User: Which surface does this nanobody cover on its target, a C-type lysozyme inhibitor domain-containing protein from Alphaproteobacteria?

Target: MRTPEIRSLFQNALLLAAASYLLAGCDELTRFTQERYECGNNPNGLVEIDFREFKKGSEAAVTFTDETIKMPIIESSDERFTLASQGLIVRVDRGSGTIRLTRGTSYRNVKCKKSKFRM

Starting nanobody: EVQLLESGGGLVQAGDSLRLSCAASGRTSDIFPMGWFRQAPGKEREFVAAINWIDGSTYYADSVKGRFTISRDNAKNTVYLQMNSLKPEDTAIYYCAAGDPFYDGSLLNPKSYQYWGQGTQVTVSS

In silico complex, binder last:
């Protein structure tokens, strides 16, 4: 759910860019499949992973209780995503929703619920 | 269940090399965190080397850095420990260990490993 402040900004942008929005909006709505992993309360502090694009080299948003990190996808298949940035590695099992986190010698495991969006 | 079988130990002279192997069998549908530990007589079991099962990154105890190399052959479900420039201080029983990735843990901590081999003796004479 977006904040009212964000909604106001979108309404203003729509009014100022109506012609450009009409052309770009249709392409954006038909191009993206979104895949999101929502993690309940867990001891590892992982809240959500949000994939807006699935190809290698694209970024996914990884949200922890205290920060969101944009991480590049370094491997992508029907079965898995692997994300890596600054010593953190995140492997997503797309079938089970199991998320494996490793940094250095530490590794953590979080079960998350997969949601898929066709917008 | 995972079963681990070490091989390659023996008696060698200081300065020699040995290569230890650890073959994993049983439940092999997952790739596991794996490492090598050792226990010298009268001492606690200590970390030697580990390999991260996701990206293959490797970690070593300070006492073996530059001399030992851990590697993994995923097709054979086998990890190796190449031990070069062996010293009498390397004399120990060497254990292969594997952890269940569904648990939180650390590659350095023996308590993070659920499966252990029976060990292979390495003796380095001066």
């Amino acid at each position: 759910m977006r904040t009212p402040e964000i909604r106001s900004l979108f309404q203003n942008a729509l009014l100022l860019a109506a012609a450009s929005y009409l052309l770009a909006g249709c392409d954006e709505l038909t191009r993206f499949t979104q895949e999101r992993y929502e993690c309940g309360n867990n001891p590892n502090g992982l809240v959500e992973i949000d994939f807006r694009e699935f190809k290698k080299g694209s970024e996914a948003a990884v949200t922890f209780t205290d920060e969101t990190i944009k991480m590049p996808i370094i491997e992508s298949s029907d079965e898995r995503f692997t994300l890596a940035s600054q010593g953190l590695i995140v492997r997503v099992d797309r079938g089970s929703g199991t998320i494996r986190l490793t940094r250095g010698t530490s590794y953590r495991n979080v079960k998350c619920k997969k949601s898929k969006f066709r917008m | 269940e995972v079963q681990l079988l070490e091989s390659g130990g023996g008696l060698v002279q200081a300065g020699d090399s040995l290569r230890l192997s650890c073959a994993a069998s049983g439940r092999t549908s997952d790739i596991f965190p794996m490492g090598w530990f050792r226990q010298a007589p009268g001492k606690e079991r200590e970390f030697v080397a580990a390999i991260n099962w996701i990206d293959g990154s490797t970690y070593y105890a300070d006492s073996v850095k530059g001399r030992f190399t851990i590697s993994r052959d995923n097709a054979k479900n086998t990890v190796y420990l190449q031990m070069n420039s062996l010293k009498p201080e390397d004399t120990a029983i060497y254990y292969c260990a594997a952890g269940d990735p569904f648990y939180d843990g650390s590659l350095l901590n023996p308590k993070s490993y659920q499966y252990w081999g029976q060990g292979t003796q390495v003796t380095v004479s001066s």

Reply: It covers several strands and a short loop. Binder CDR3 runs along target T105 to N109, hydrogen-bonding through its backbone, while CDR2 reaches target I89, R91 and G104. Binder P33 and W53 rest against target Y107.

All structures and binding outcomes here come from computation rather than experiment. Numbering is sequential along each chain, with no antibody scheme.

User: What happens with the binder mutations D55L, D104E and L108R?

Reply: Predicted binding is sharply reduced, with no reliable pose. The candidate disturbs three contacts at once: D55 with target I89, D104 with target R108 and N109, and L108 with target T105. Any could be responsible.

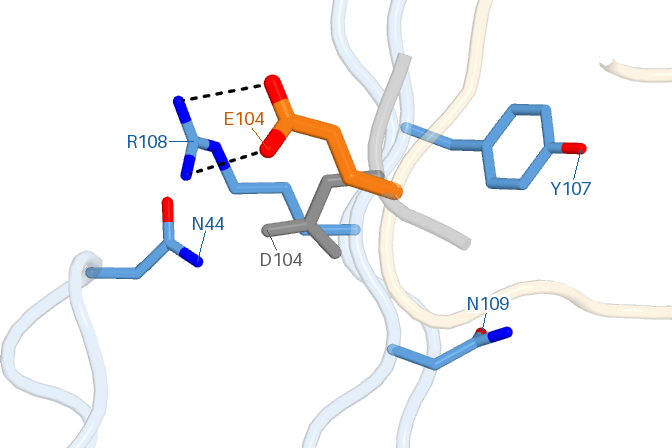
D104E near target Y107, R108 and N109, with the old side chain gray, the new one orange and target residues blue. Here and below, any dashes link polar atoms that lie close in one sampled model; the text goes by what most predictions agree on, which may be fewer bonds.

User: How about F102L, D104S and G105L?

Reply: The modelled interface deteriorates badly, and the binder's placement becomes uncertain. F102 originally lies against target R100, while G105 pairs backbone to backbone with target Y107. Giving that glycine a side chain may obstruct the pairing, though the other mutations could matter as much.

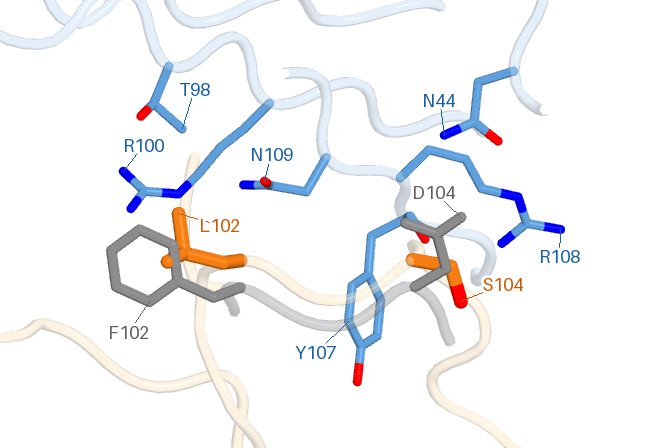
F102L and D104S overlaid on the earlier pose, near target R100, R108 and N109.

User: And F102L with S106A and L107F?

Reply: Predicted affinity falls. Binder L102 loses the phenylalanine's contact with target R100 and only grazes N109, while A106 stays peripheral. F107 keeps its backbone bond and reaches target T102. Binder F32 gains target R100 and Y107 as W53 leaves Y107. The lost aromatic contacts may outweigh the gains.

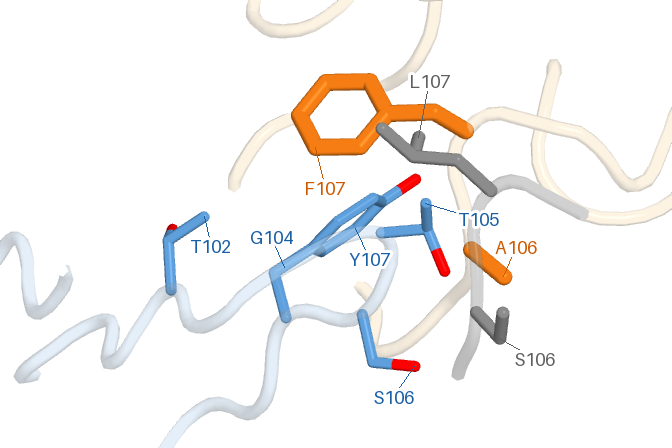
L107F and S106A near target T102, T105 and Y107.

User: What do W53M, D55Y and L107I do?

Reply: They reduce predicted binding. Binder Y55 adds target I74 to its I89 contact, but M53 and I107 both lose target Y107. Binder F32 moves against that ring and D104 gains a hydrogen bond to target N109, apparently without making up the difference.

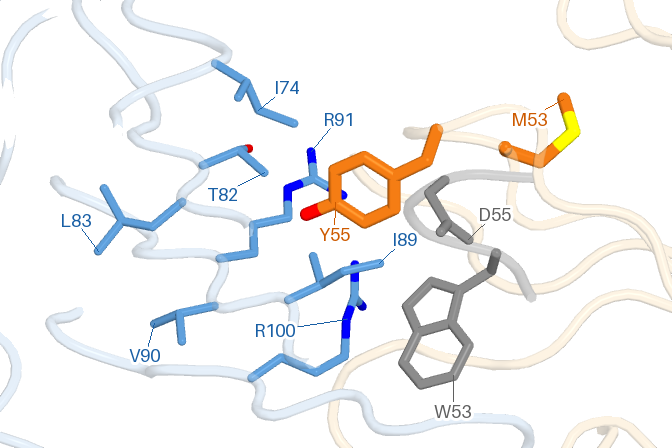
D55Y and W53M near target I74, I89 and R91.

User: What about P101K, S106P and L107I?

Reply: Predicted affinity falls steeply, leaving no trustworthy pose. Binder P101 and L107 originally make backbone hydrogen bonds to target N109 and T105. Proline at 106 removes a backbone NH and restricts the loop, which might upset this arrangement, but its effect isn't isolated.

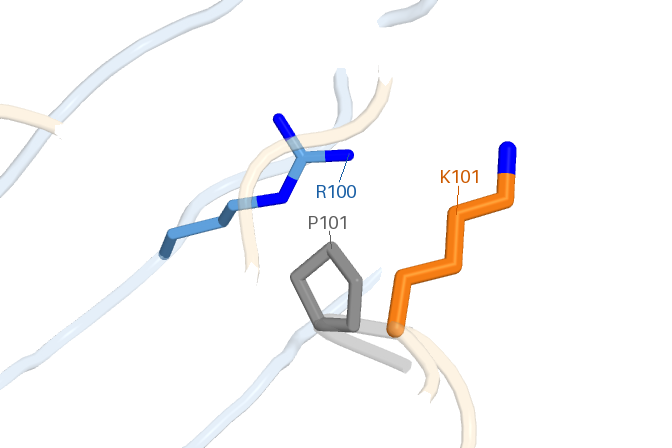
P101K overlaid on the earlier pose, near target R100.

User: How does a candidate with P33I, W53V and Y59T fare?

Reply: The modelled interface deteriorates greatly, with no dependable pose. Binder P33 and W53 originally touch target Y107, and Y59 covers target G104 and T105. Replacing three rings with short, branched side chains plausibly costs too much packing.

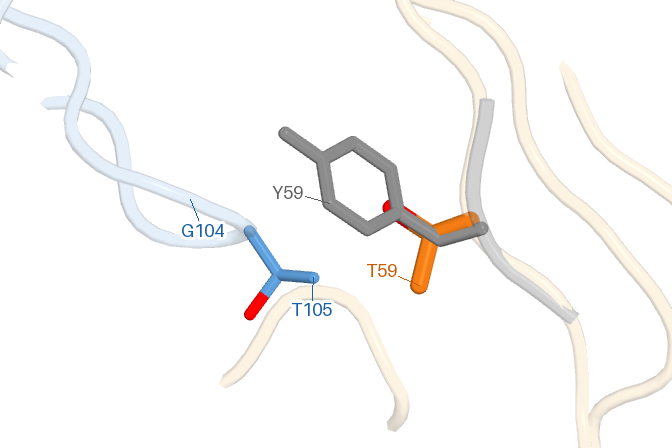
Y59T overlaid on the earlier pose, near target G104 and T105.

User: And D100A, F102P and G105Y?

Reply: Predicted binding is heavily reduced, and no clear pose emerges. Binder D100 only brushes target Y107 to begin with. Losing the F102 ring beside target R100, or crowding the backbone pairing at binder G105, seems a likelier cause.

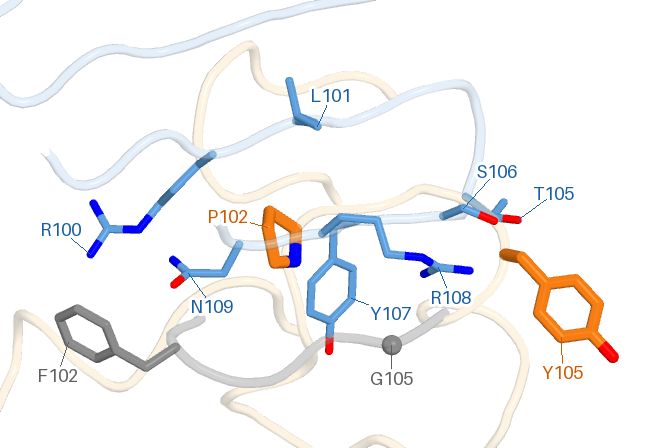
G105Y and F102P overlaid on the earlier pose, near target R100, Y107 and R108.

User: What comes of Y59F, P101K and L107F?

Reply: The modelled interface improves, making this the best design so far. Binder F59 gives up the hydroxyl's bond to target G104 but still touches T105. K101 keeps the backbone bond to target N109, and F107 retains its hold on target T105 and Y107.

Elsewhere, binder F32 settles against target R100 and Y107, and binder S106 bonds to the T105 backbone, while W53, D55 and S112 lose contacts. No single mutation can take the credit, but K101 and F107 evidently can suit this site despite appearing in poorer candidates.

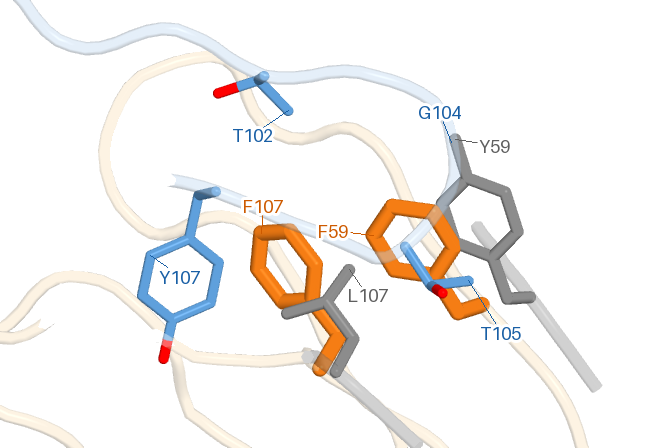
L107F and Y59F near target T102, G104, T105 and Y107.

User: With those carried forward, what do F32L and W53D do?

Reply: Predicted affinity rises, and both mutations join the best design so far. Binder W53 has no stable contact by this point, whereas D53 forms salt bridges with target R91 and R100. Binder I54 and D55 also gain packing. L32 loses target R100 and Y107, and K101 loses its bond to target N109. A carboxylate beside two arginines probably outweighs those losses.

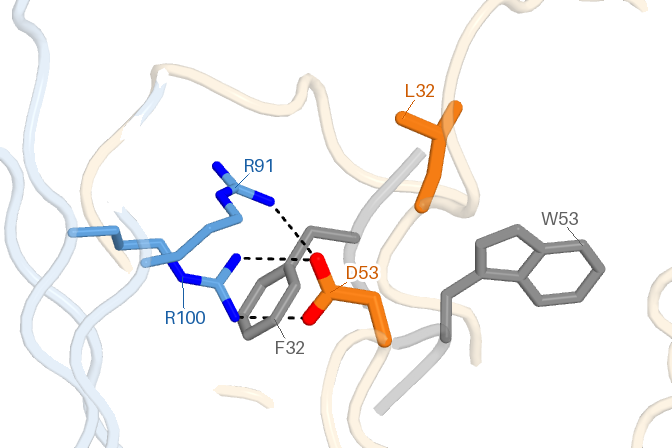
F32L and W53D near target R91 and R100, with the old binder overlaid on the new pose.

User: From there, what about F59Y, D104E and S106P?

Reply: Predicted binding is greatly reduced, with no convincing pose. Binder Y59 simply restores the starting residue against the target loop. Suspicion falls more on lengthening D104, which hydrogen-bonds to target N109, and on replacing binder S106, which bonds to the target T105 backbone.

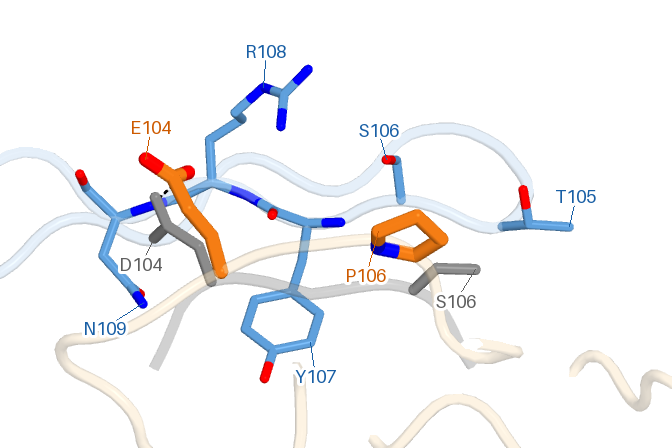
D104E and S106P near target T105, R108 and N109.

User: How do D53E, F107Y and S112V compare?

Reply: The modelled interface deteriorates markedly. Binder E53 keeps the salt bridge to target R100 but loses R91. Y107 on the binder loses target T102, and V112 makes no lasting contact. Binder I54 and F102 also shed packing, although K101 gains a backbone bond to target R100. The fit may be sensitive to even an extra methylene or hydroxyl.

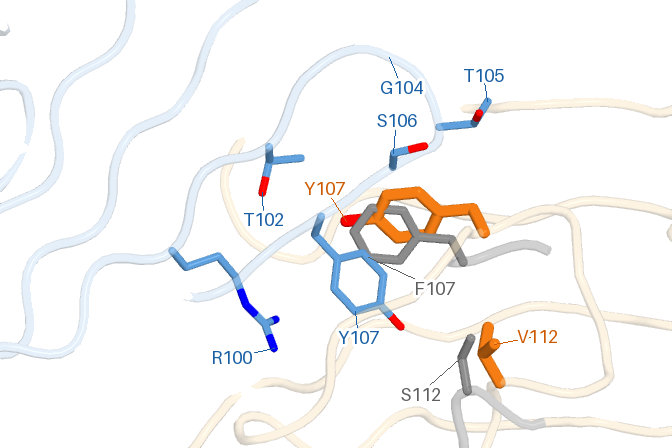
F107Y and S112V near target T102, T105 and Y107.

User: What about D104E with L108T?

Reply: Predicted affinity falls a long way. Binder E104 gains a salt bridge to target R108 but loses aspartate's hydrogen bonds to N109. T108 still touches target T105, while binder F102 loses target D93. The shorter acid's hydrogen bonds may be worth more than the charge pair, though L108T could contribute too.

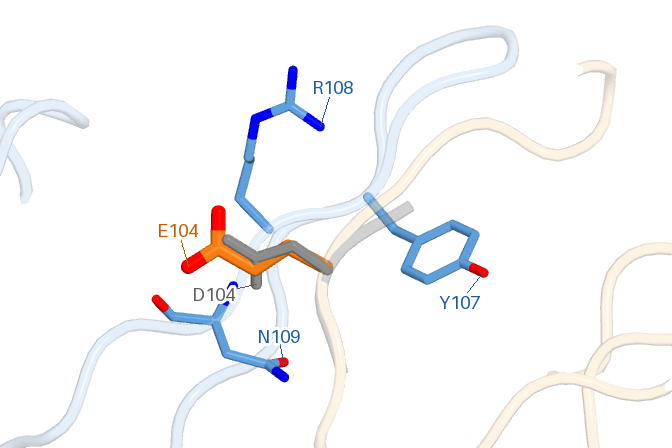
D104E near target Y107, R108 and N109.

User: And S29K, L32F and I54D?

Reply: Predicted binding is improved, so this becomes the best design so far. Binder D54 trades isoleucine's contact with target I89 for salt bridges to R91 and R100, which D53 gives up. Its backbone also bonds to target R80 and T82.

The restored F32 lies against target R100 and Y107, and binder K101 regains its bond to target N109. Position 29 makes no steady contact before or after. The gain plausibly comes from having both an acid and an aromatic ring engage the arginine patch.

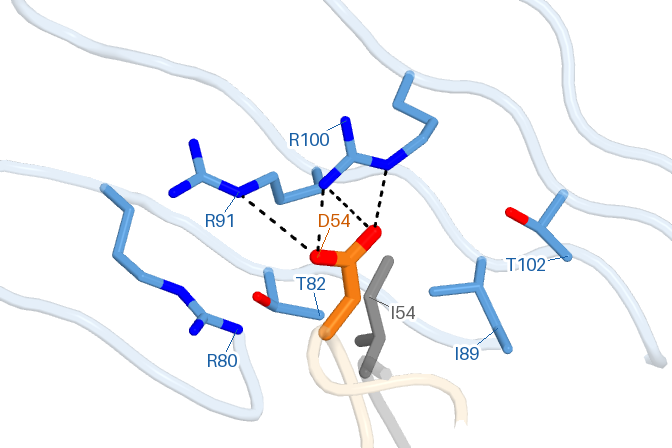
I54D near target R80, T82, R91 and R100.

User: On that design, what do G105Y and S112F do?

Reply: The modelled interface deteriorates severely, and the pose is unresolved. Binder S112 only skims target Y107, whereas G105 pairs with its backbone. As with earlier replacements of this glycine, crowding is a reasonable guess, though the bulk of F112 could also interfere.

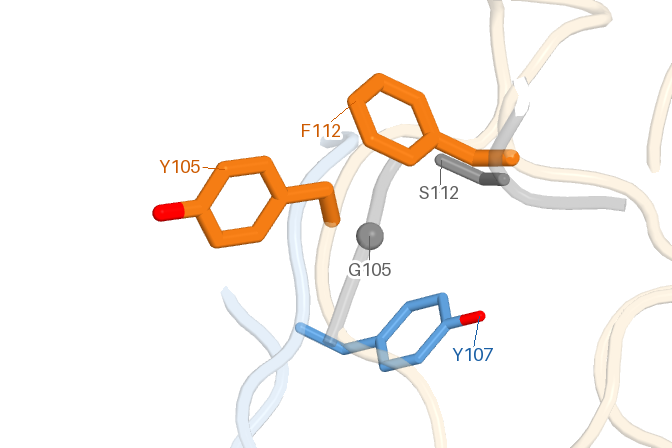
G105Y and S112F near target Y107.

User: What happens with P33G, D54I and D104P?

Reply: Predicted affinity falls drastically, and no credible pose remains. The mutations remove the binder P33 ring beside target Y107, the D54 charge facing target R91 and R100, and the D104 carboxylate beside target N109. Their separate costs can't be told apart.

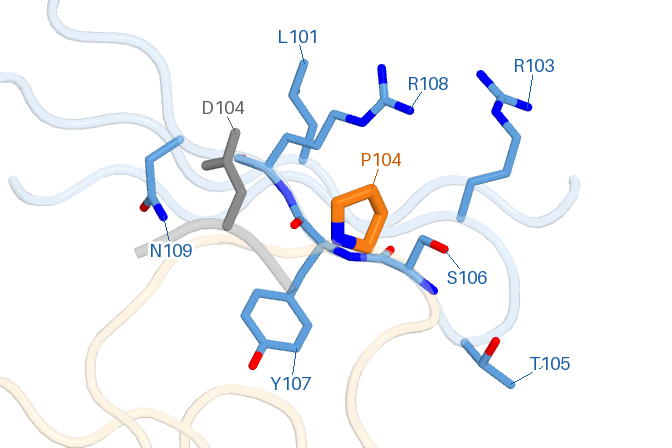
D104P overlaid on the earlier pose, near target Y107, R108 and N109.

User: Which design comes out best overall?

Reply: The one carrying S29K, W53D, I54D, Y59F, P101K and L107F. Its predicted binding is greatly improved over the start, and its interface is modelled with confidence.

Final nanobody: EVQLLESGGGLVQAGDSLRLSCAASGRTKDIFPMGWFRQAPGKEREFVAAINDDDGSTFYADSVKGRFTISRDNAKNTVYLQMNSLKPEDTAIYYCAAGDKFYDGSFLNPKSYQYWGQGTQVTVSS

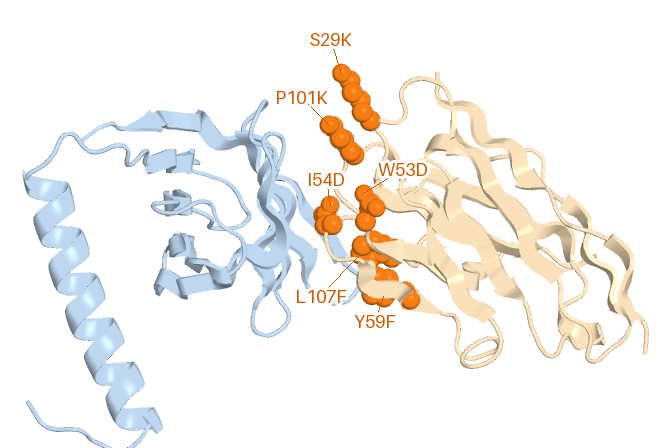
The whole final complex, with the target pale blue, the binder pale orange and side chains that differ from the start as orange spheres.

User: So what does this target want from a binder?

Reply: The predictions favor a CDR3 that follows the target's T105 to N109 backbone. That means glycine at binder 105, aspartate at 104 for target N109, and serine at 106 for target T105. Binder K101 adds a salt bridge to target D93.

They also favor a short acid in CDR2 facing target R91 and R100, supplied in the final design by D54. Nonpolar packing surrounds these polar contacts: binder F32 and P33 against target Y107, and F59, F107 and L108 around target T105.

The changes to avoid are bulk at binder 105, proline at 106, replacing D104 or F102, and lengthening D53 to glutamate. Each appears only in candidates with reduced predicted binding, but always alongside other mutations, so these cautions remain inferences.